Scientist: How does a binder grip a surface that mixes long, positively charged side chains with exposed hydrophobic patches? The site is on a GIY-YIG nuclease family protein from Vibrio, and the binder is a nanobody, numbered sequentially along its chain.

The target sequence is: MIEVFKISKLSEARAIKCLPYDEYTYPYPIRLTCILQCTTNPNLIKVGRSYDLYERVKTINRQTQKWANLSFELKYVIRSNPVLENAFKLELRNNKHPLNSKIDGSEELYDISGYAWKRLSTLVRKVVSIQQHT

The starting design is: EVQLQASGGGLVQPGGSLRLSCAASGIKYPIESMSWYRQAPGKQREVVATIDSDGSPDYQDSVEGRFTISRDMAKNTVYLQMNSLKPEDTAVYFCNAWVTGRVLRDYWGQGTQVTVSS

Modelled complex:
């Protein structure tokens, strides 16, 4: 089962607990997949994963403000086994931002202005719906 | 329980038209979006067109200008008008609906076959 949480306030992320792994093979919980959107440019998004999204978003914003003068809001959290970060990265493989991984805070930065679909919600729903049927 | 009933598929010649319908029943919460996907043999299922609760449509580049998605909000029904059909449009077409809630959830209809061949 894949669960999609639409986030309107960062504090909502604190209520979303990670799924457990099989304790015989990997005792740590499964990280949550996160989708962030730039506050001043809706075409810039970040894809990531973390055990603690509240702190992760704050860390991301410290880095992106320092090096790129950009701020990001958490828009979606996806709770799934396995984590879906790589599914989103594969979908966006042709939409990497030119600065992706070239400066601190630019890791997993994508520009969806050239993406096949106009809306972030369509990207999220498409990836999740397809993954639930594989 | 939520059920999506798709219909309207068939066999048509290149350049022909078809209209697909998908009716949703058992809906207890508002539908956030309805979409048409398609799957050709040996390929992954792909989104073709989507329409949000505000009526805003979005289309895959390969069908834009030829296909029109529309929605009857009162009947919880989505339509796909497919014009200027090409052999590459041949696939099983599926409807999908995302329903609001604390956790967003999607539902799928059974597929309807569309075949474009001379």
């Amino acid at each position: 089962m894949i669960e999609v949480f639409k986030i309107s306030k960062l504090s909502e992320a604190r209520a979303i607990k990670c799924l457990p792994y099989d304790e015989y093979t990997y005792p740590y919980p499964i990280r949550l997949t996160c989708i962030l959107q730039c506050t001043t440019n809706p075409n810039l998004i970040k894809v990531g994963r973390s055990y603690d999204l509240y702190e992760r978003v704050k860390t991301i914003n410290r880095q992106t403000q320092k090096w790129a003068n950009l701020s990001f809001e958490l828009k979606y959290v996806i709770r799934s086994n396995p984590v879906l970060e790589n599914a989103f990265k594969l979908e966006l493989r042709n939409n990497k931002h030119p600065l992706n991984s070239k400066i601190d805070g630019s890791e997993e930065l994508y520009d969806i202005s050239g993406y096949a679909w106009k809306r972030l919600s369509t990207l999220v729903r498409k990836v999740v719906s397809i993954q639930q049927h594989t | 329980e939520v059920q999506l009933q798709a219909s309207g598929g068939g066999l048509v010649q290149p350049g022909g038209s078809l209209r697909l319908s998908c009716a949703a029943s058992g809906i207890k919460y508002p539908i956030e979006s309805m979409s048409w996907y398609r799957q050709a043999p040996g390929k992954q299922r792909e989104v073709v067109a989507t329409i949000d609760s505000d009526g805003s449509p979005d289309y895959q580049d390969s069908v834009e200008g030829r296909f029109t998605i529309s929605r009857d909000m009162a009947k919880n029904t989505v339509y796909l008008q497919m014009n200027s059909l090409k052999p590459e449009d041949t696939a099983v077409y599926f409807c999908n609906a995302w329903v609001t809630g604390r956790v967003l959830r999607d539902y799928w209809g059974q597929g309807t076959q569309v075949t474009v061949s001379s």

Colleague: The site spans the target's N-terminal strand, its C-terminal helix and the loop before that helix, so a binder has to accommodate charge and shape together. The structures and binding effects are all computed, not measured, and may be mistaken.

Scientist: The binder's W98, in CDR3, rests against the target's V4, R125 and V128 and hydrogen bonds to S129. I need something at least as good as the starting design. Does W98I clear that bar?

Colleague: No, it is predicted to fall far short. The mutant has no reliable placement on the target. Isoleucine probably cannot span strand and helix as the broad indole ring does, and its side chain cannot hydrogen bond.

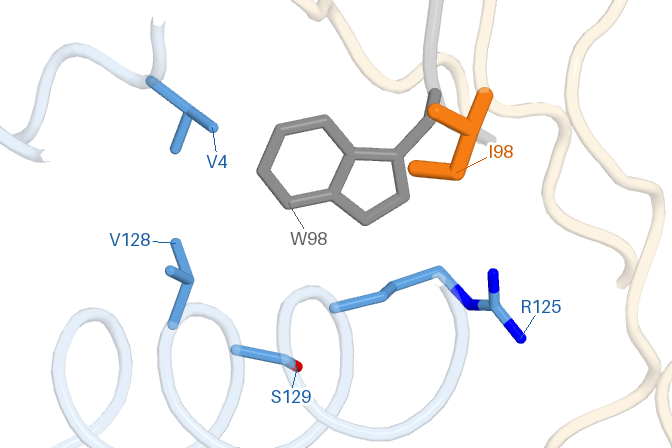
W98I near the target's V4, R125, V128 and S129, with the old side chain in gray, the new one in orange and target residues in blue. Dashes in these pictures mark polar contacts in a single prediction; the discussion ignores those that don't recur across predictions.

Scientist: T50 in CDR2 contacts the target's T122. L104 in CDR3 lies against the target's V4 and K6 and pairs with V4 backbone to backbone. How would you characterise T50I/L104R?

Colleague: Predicted binding is severely impaired, and again the complex cannot be modelled with confidence. Arginine would put positive charge near the target's K6, while isoleucine removes a hydroxyl and adds bulk. Either could be responsible.

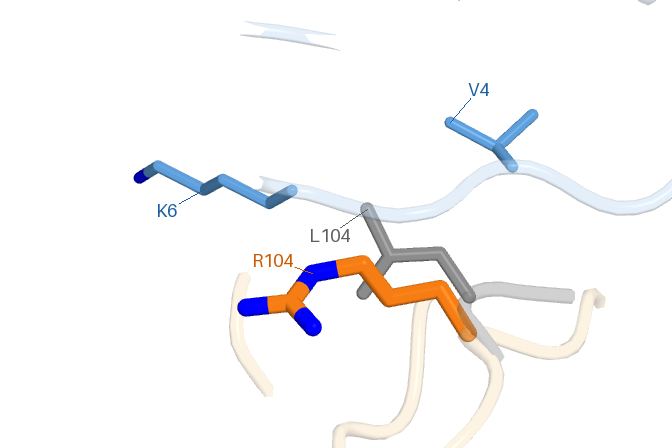
L104R with the target's V4 and K6.

Scientist: R105 in CDR3 only grazes the target's M1. Which direction does binding move with R105S?

Colleague: Downward, in the prediction. Serine makes no lasting contact, and the binder's W98 and D106 both lose hydrogen bonds to the target's S129, despite some gains elsewhere. The arginine may help position the loop.

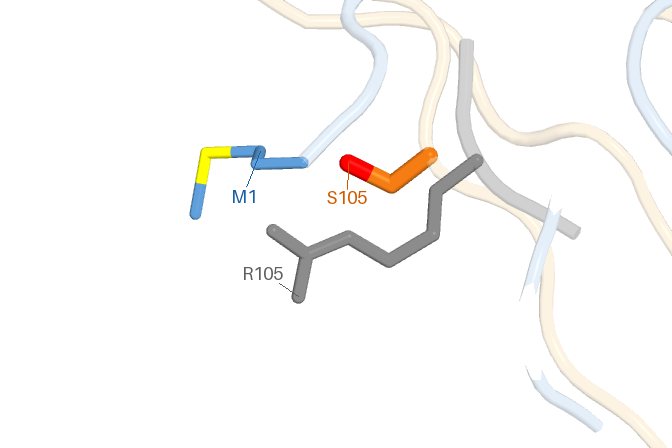
R105S with the target's M1.

Scientist: N96, at the base of CDR3, brushes the target's S129. Does N96L impair binding?

Colleague: Yes, predicted binding is impaired. Leucine merely skims the target's R125. Although other contacts appear, the binder's W98 loses hold of V128 and S129, and its D52 loses a salt bridge to R125. A small polar residue here may keep those neighbours seated.

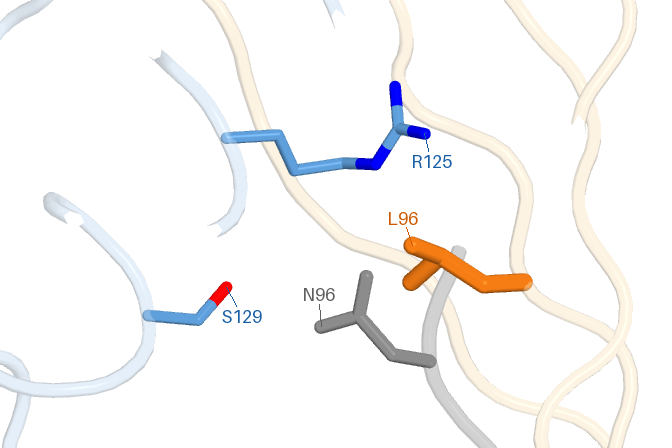
N96L with the target's R125 and S129.

Scientist: D106 in CDR3 hydrogen bonds to the target's S129. What does D106V do to the interaction?

Colleague: It is predicted to tighten it, so this mutant becomes the best design so far. Valine settles against the target's Q132. Aspartate is costly to strip of water, and a compact nonpolar contact may be worth more here than its hydrogen bond.

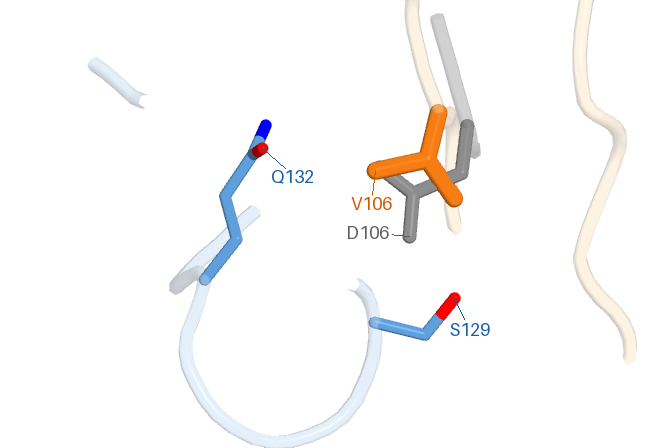
D106V with the target's S129 and Q132.

Scientist: T100 in CDR3 has no consistent contact with the target. Does adding T100D strengthen the hold?

Colleague: Yes, the prediction is stronger binding, and T100D joins D106V in the best design so far. The aspartate forms a salt bridge with the target's K6. The binder's R105 also engages M1 and bridges to E3, and its W108 hydrogen bonds to the backbone of S129. Pairing opposite charges plausibly settles the whole loop.

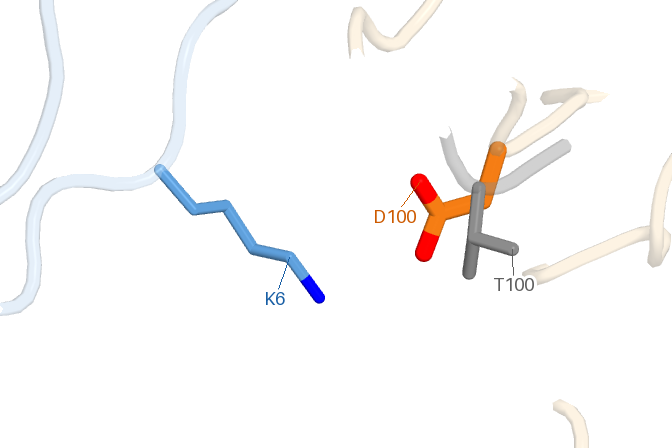
T100D with the target's K6.

Scientist: Now take D100K, replacing the aspartate that pairs with the target's K6. Does it at least match the best design so far?

Colleague: No, it is predicted to fall well below it. The lysine finds no stable partner, and the reversed charge probably repels K6. The binder's R102 gains a salt bridge to the target's E3, but also sits near its like-charged R79.

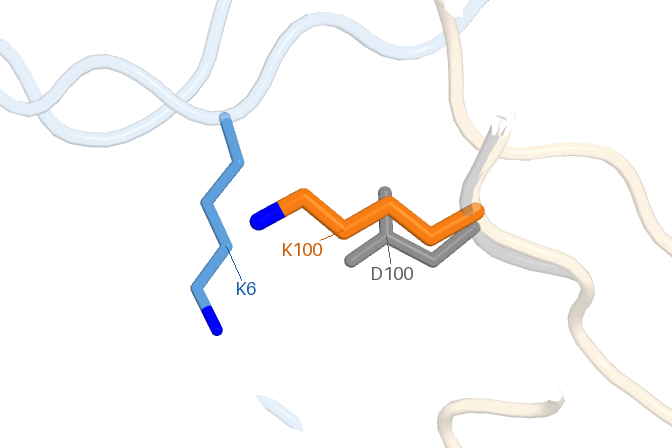
D100K with the target's K6.

Scientist: Y59 in CDR2 makes only glancing contact with the target's W117. What is the outcome of Y59R?

Colleague: Predicted binding is essentially unchanged, and the tyrosine stays. Arginine meets W117 just as lightly, which suggests that this side chain contributes little to the interface.

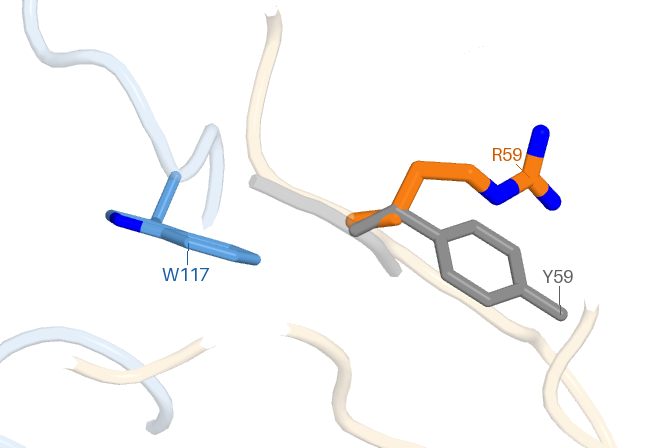
Y59R with the target's W117.

Scientist: D52 in CDR2 forms salt bridges with the target's R119 and R125. Which way does D52F move binding?

Colleague: Sharply downward, by prediction. Phenylalanine hardly reaches R125, and both bridges disappear. The binder's S33 also stops packing against R125, and its Y37 against S129 and I130. A ring apparently cannot replace a carboxylate between these arginines.

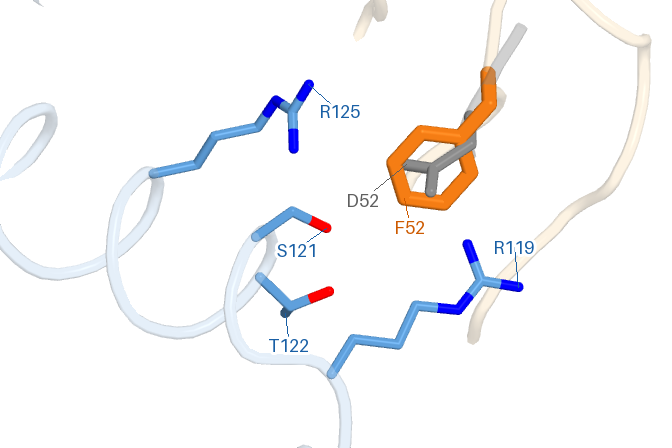
D52F with the target's R119, S121, T122 and R125.

Scientist: Back at Y59, with its light touch on the target's W117, does Y59F impair binding?

Colleague: No, predicted binding is left about intact, and the best design so far stands. Phenylalanine grazes W117 too, so the hydroxyl seems dispensable. The salt bridge from the binder's D100 to K6 drops out without an evident penalty, a caution against reading too much into one contact.

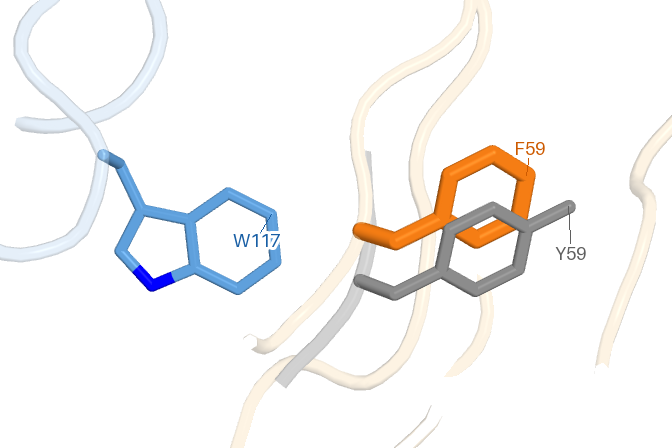
Y59F with the target's W117.

Scientist: V103 in CDR3 sits against the target's E3 and F5. Tell me what V103W does to the interaction.

Colleague: It loosens it, according to the prediction. Tryptophan touches the same residues, and the binder's W98 gains packing on S129. However, its R105 loses the bridge to E3, and its W108 the hydrogen bond to S129. The extra bulk may nudge the loop out of place.

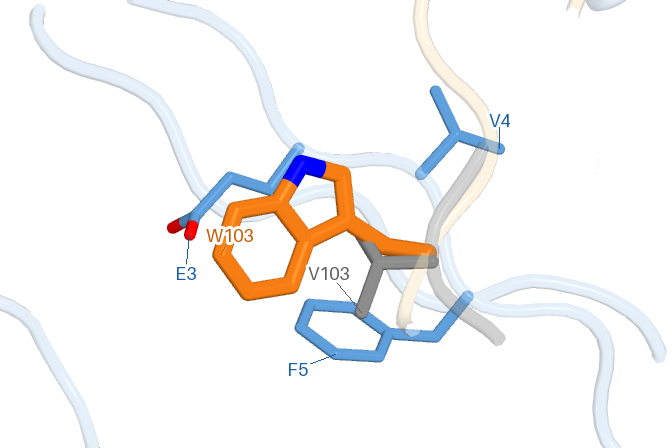
V103W with the target's E3, V4 and F5.

Scientist: D100V puts a nonpolar side chain where the salt bridge to the target's K6 is. Does that strengthen binding?

Colleague: No, predicted binding gets much weaker. Valine makes no persistent contact, and the binder's Y37 leaves S129, though its R102 bridges to E3. With threonine, lysine and valine all trailing aspartate, negative charge looks like the useful feature here.

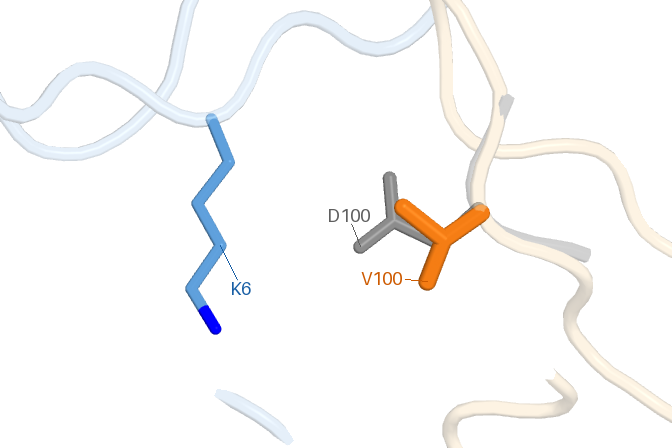
D100V with the target's K6.

Scientist: D54 in CDR2 forms a salt bridge with the target's R119, and L104 still has its backbone pairing with V4 and its packing on V4 and K6. Does D54E/L104N hold up against the best design so far?

Colleague: No, it is predicted to be far weaker. Glutamate keeps the charge but loses steady contact. Asparagine retains the backbone bond and the K6 contact but no longer packs on V4. The binder's D52 and D100 also lose bridges to R125 and K6. Either the longer acid or the loss of leucine's hydrophobic surface could explain it.

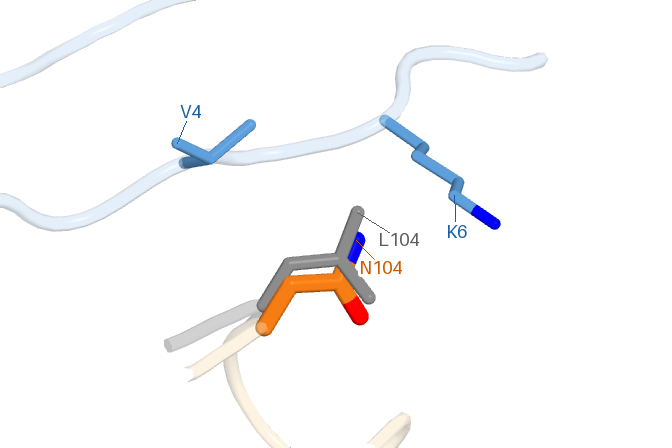
L104N with the target's V4 and K6.

Scientist: V106 now lies against the target's S129 and Q132, and its backbone hydrogen bonds to Q132. How would you describe binding with V106P?

Colleague: Greatly impaired, in the prediction. Proline still touches Q132, but the hydrogen bond and S129 contact go, as does the bridge from the binder's D100 to K6. Proline has no backbone NH to donate and restricts the loop's shape, which probably outweighs being nonpolar.

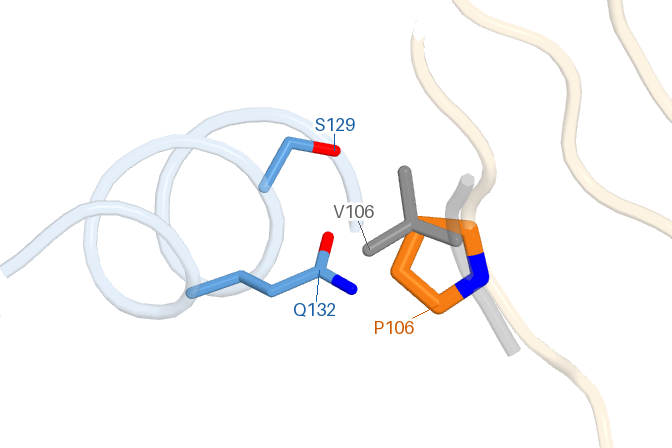
V106P with the target's S129 and Q132.

Scientist: In CDR2, S56 now scarcely contacts the target's R119, and D58 rests on its W117. Where does binding go with S56D/D58V?

Colleague: Upward, the prediction says, and both mutations enter the best design so far. D56 hydrogen bonds to R119 through its own backbone, and V58 packs against W117 and K118. The binder's D52 adds packing on R125, and its D54 a hydrogen bond to S121. Valine plausibly suits the tryptophan ring and lysine's hydrocarbon stem, while the negative charge moves nearer R119. Neither mutation can be credited alone.

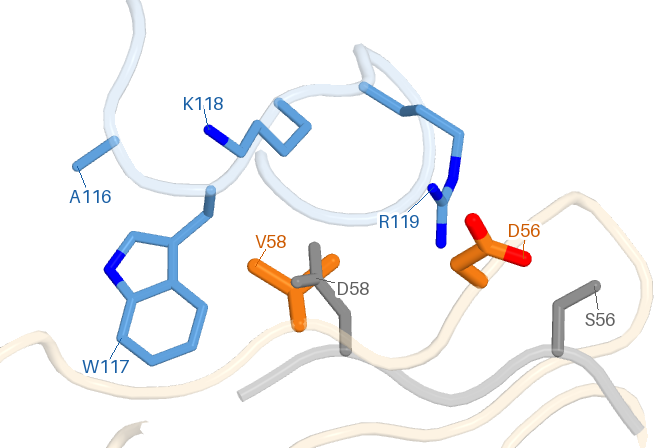
S56D/D58V with the target's A116, W117, K118 and R119.

Scientist: S33 in CDR1 both hydrogen bonds to and packs against the target's R125, while Y59 still skims W117. Does S33W/Y59N impair binding?

Colleague: Yes, predicted binding is badly impaired. Tryptophan lies against T122 and R125 without the hydrogen bond, and asparagine just grazes W117. The binder's D52 loses its grip on R125, and its T50 comes off W117. Crowding by tryptophan is the likelier cause, since position 59 tolerates other replacements, but the mutations are not separated.

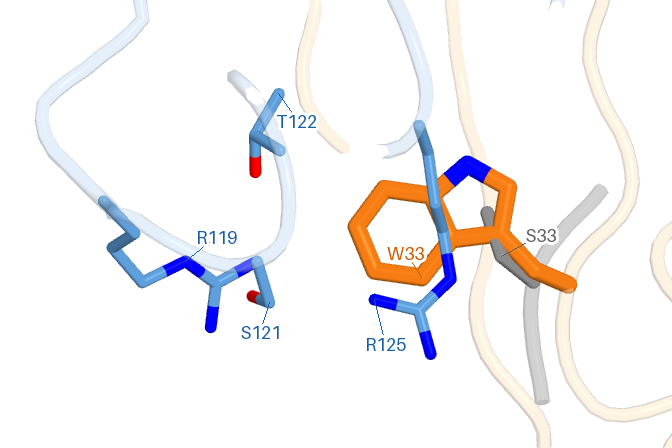
S33W with the target's R119, S121, T122 and R125.

Scientist: Which design comes out best overall?

Colleague: The one carrying S56D/D58V/T100D/D106V. It is predicted to bind far better than the start, with a confidently modelled interface.

Its sequence is: EVQLQASGGGLVQPGGSLRLSCAASGIKYPIESMSWYRQAPGKQREVVATIDSDGDPVYQDSVEGRFTISRDMAKNTVYLQMNSLKPEDTAVYFCNAWVDGRVLRVYWGQGTQVTVSS

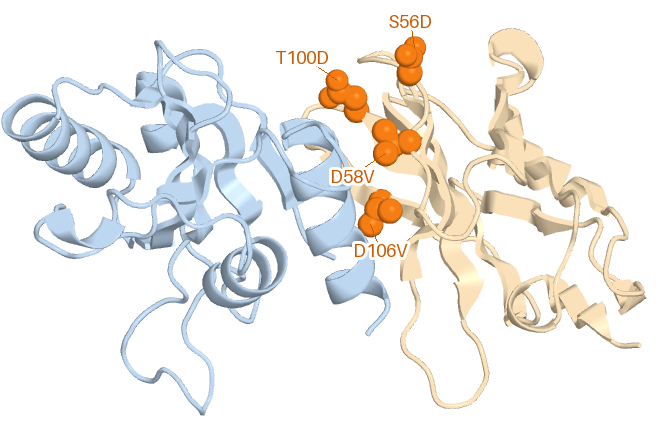
The whole final complex, with the target in pale blue, the binder in pale orange and side chains that differ from the start as orange spheres.

Scientist: So what does this target want from a binder?

Colleague: The predictions favor acids facing its basic residues: the binder's D52 between the target's R119 and R125, D100 beside K6, and E32 reaching K6 and R125. They favor the binder's W98 spanning strand and helix, with V103 and L104 along the target's N-terminal strand and R105 paired with its E3. Compact nonpolar side chains suit binder position 106, against the target's Q132, and apparently 58, against W117 and K118, when accompanied by D56. Small polar residues seem to suit 96 and probably 33, while 59 is tolerant.

They disfavor removing the charge at binder positions 52 or 100, shrinking 98 or 105, enlarging 103, and putting proline at 106. Even a lightly engaged residue deserves care, because replacing it can disturb its neighbours' contacts.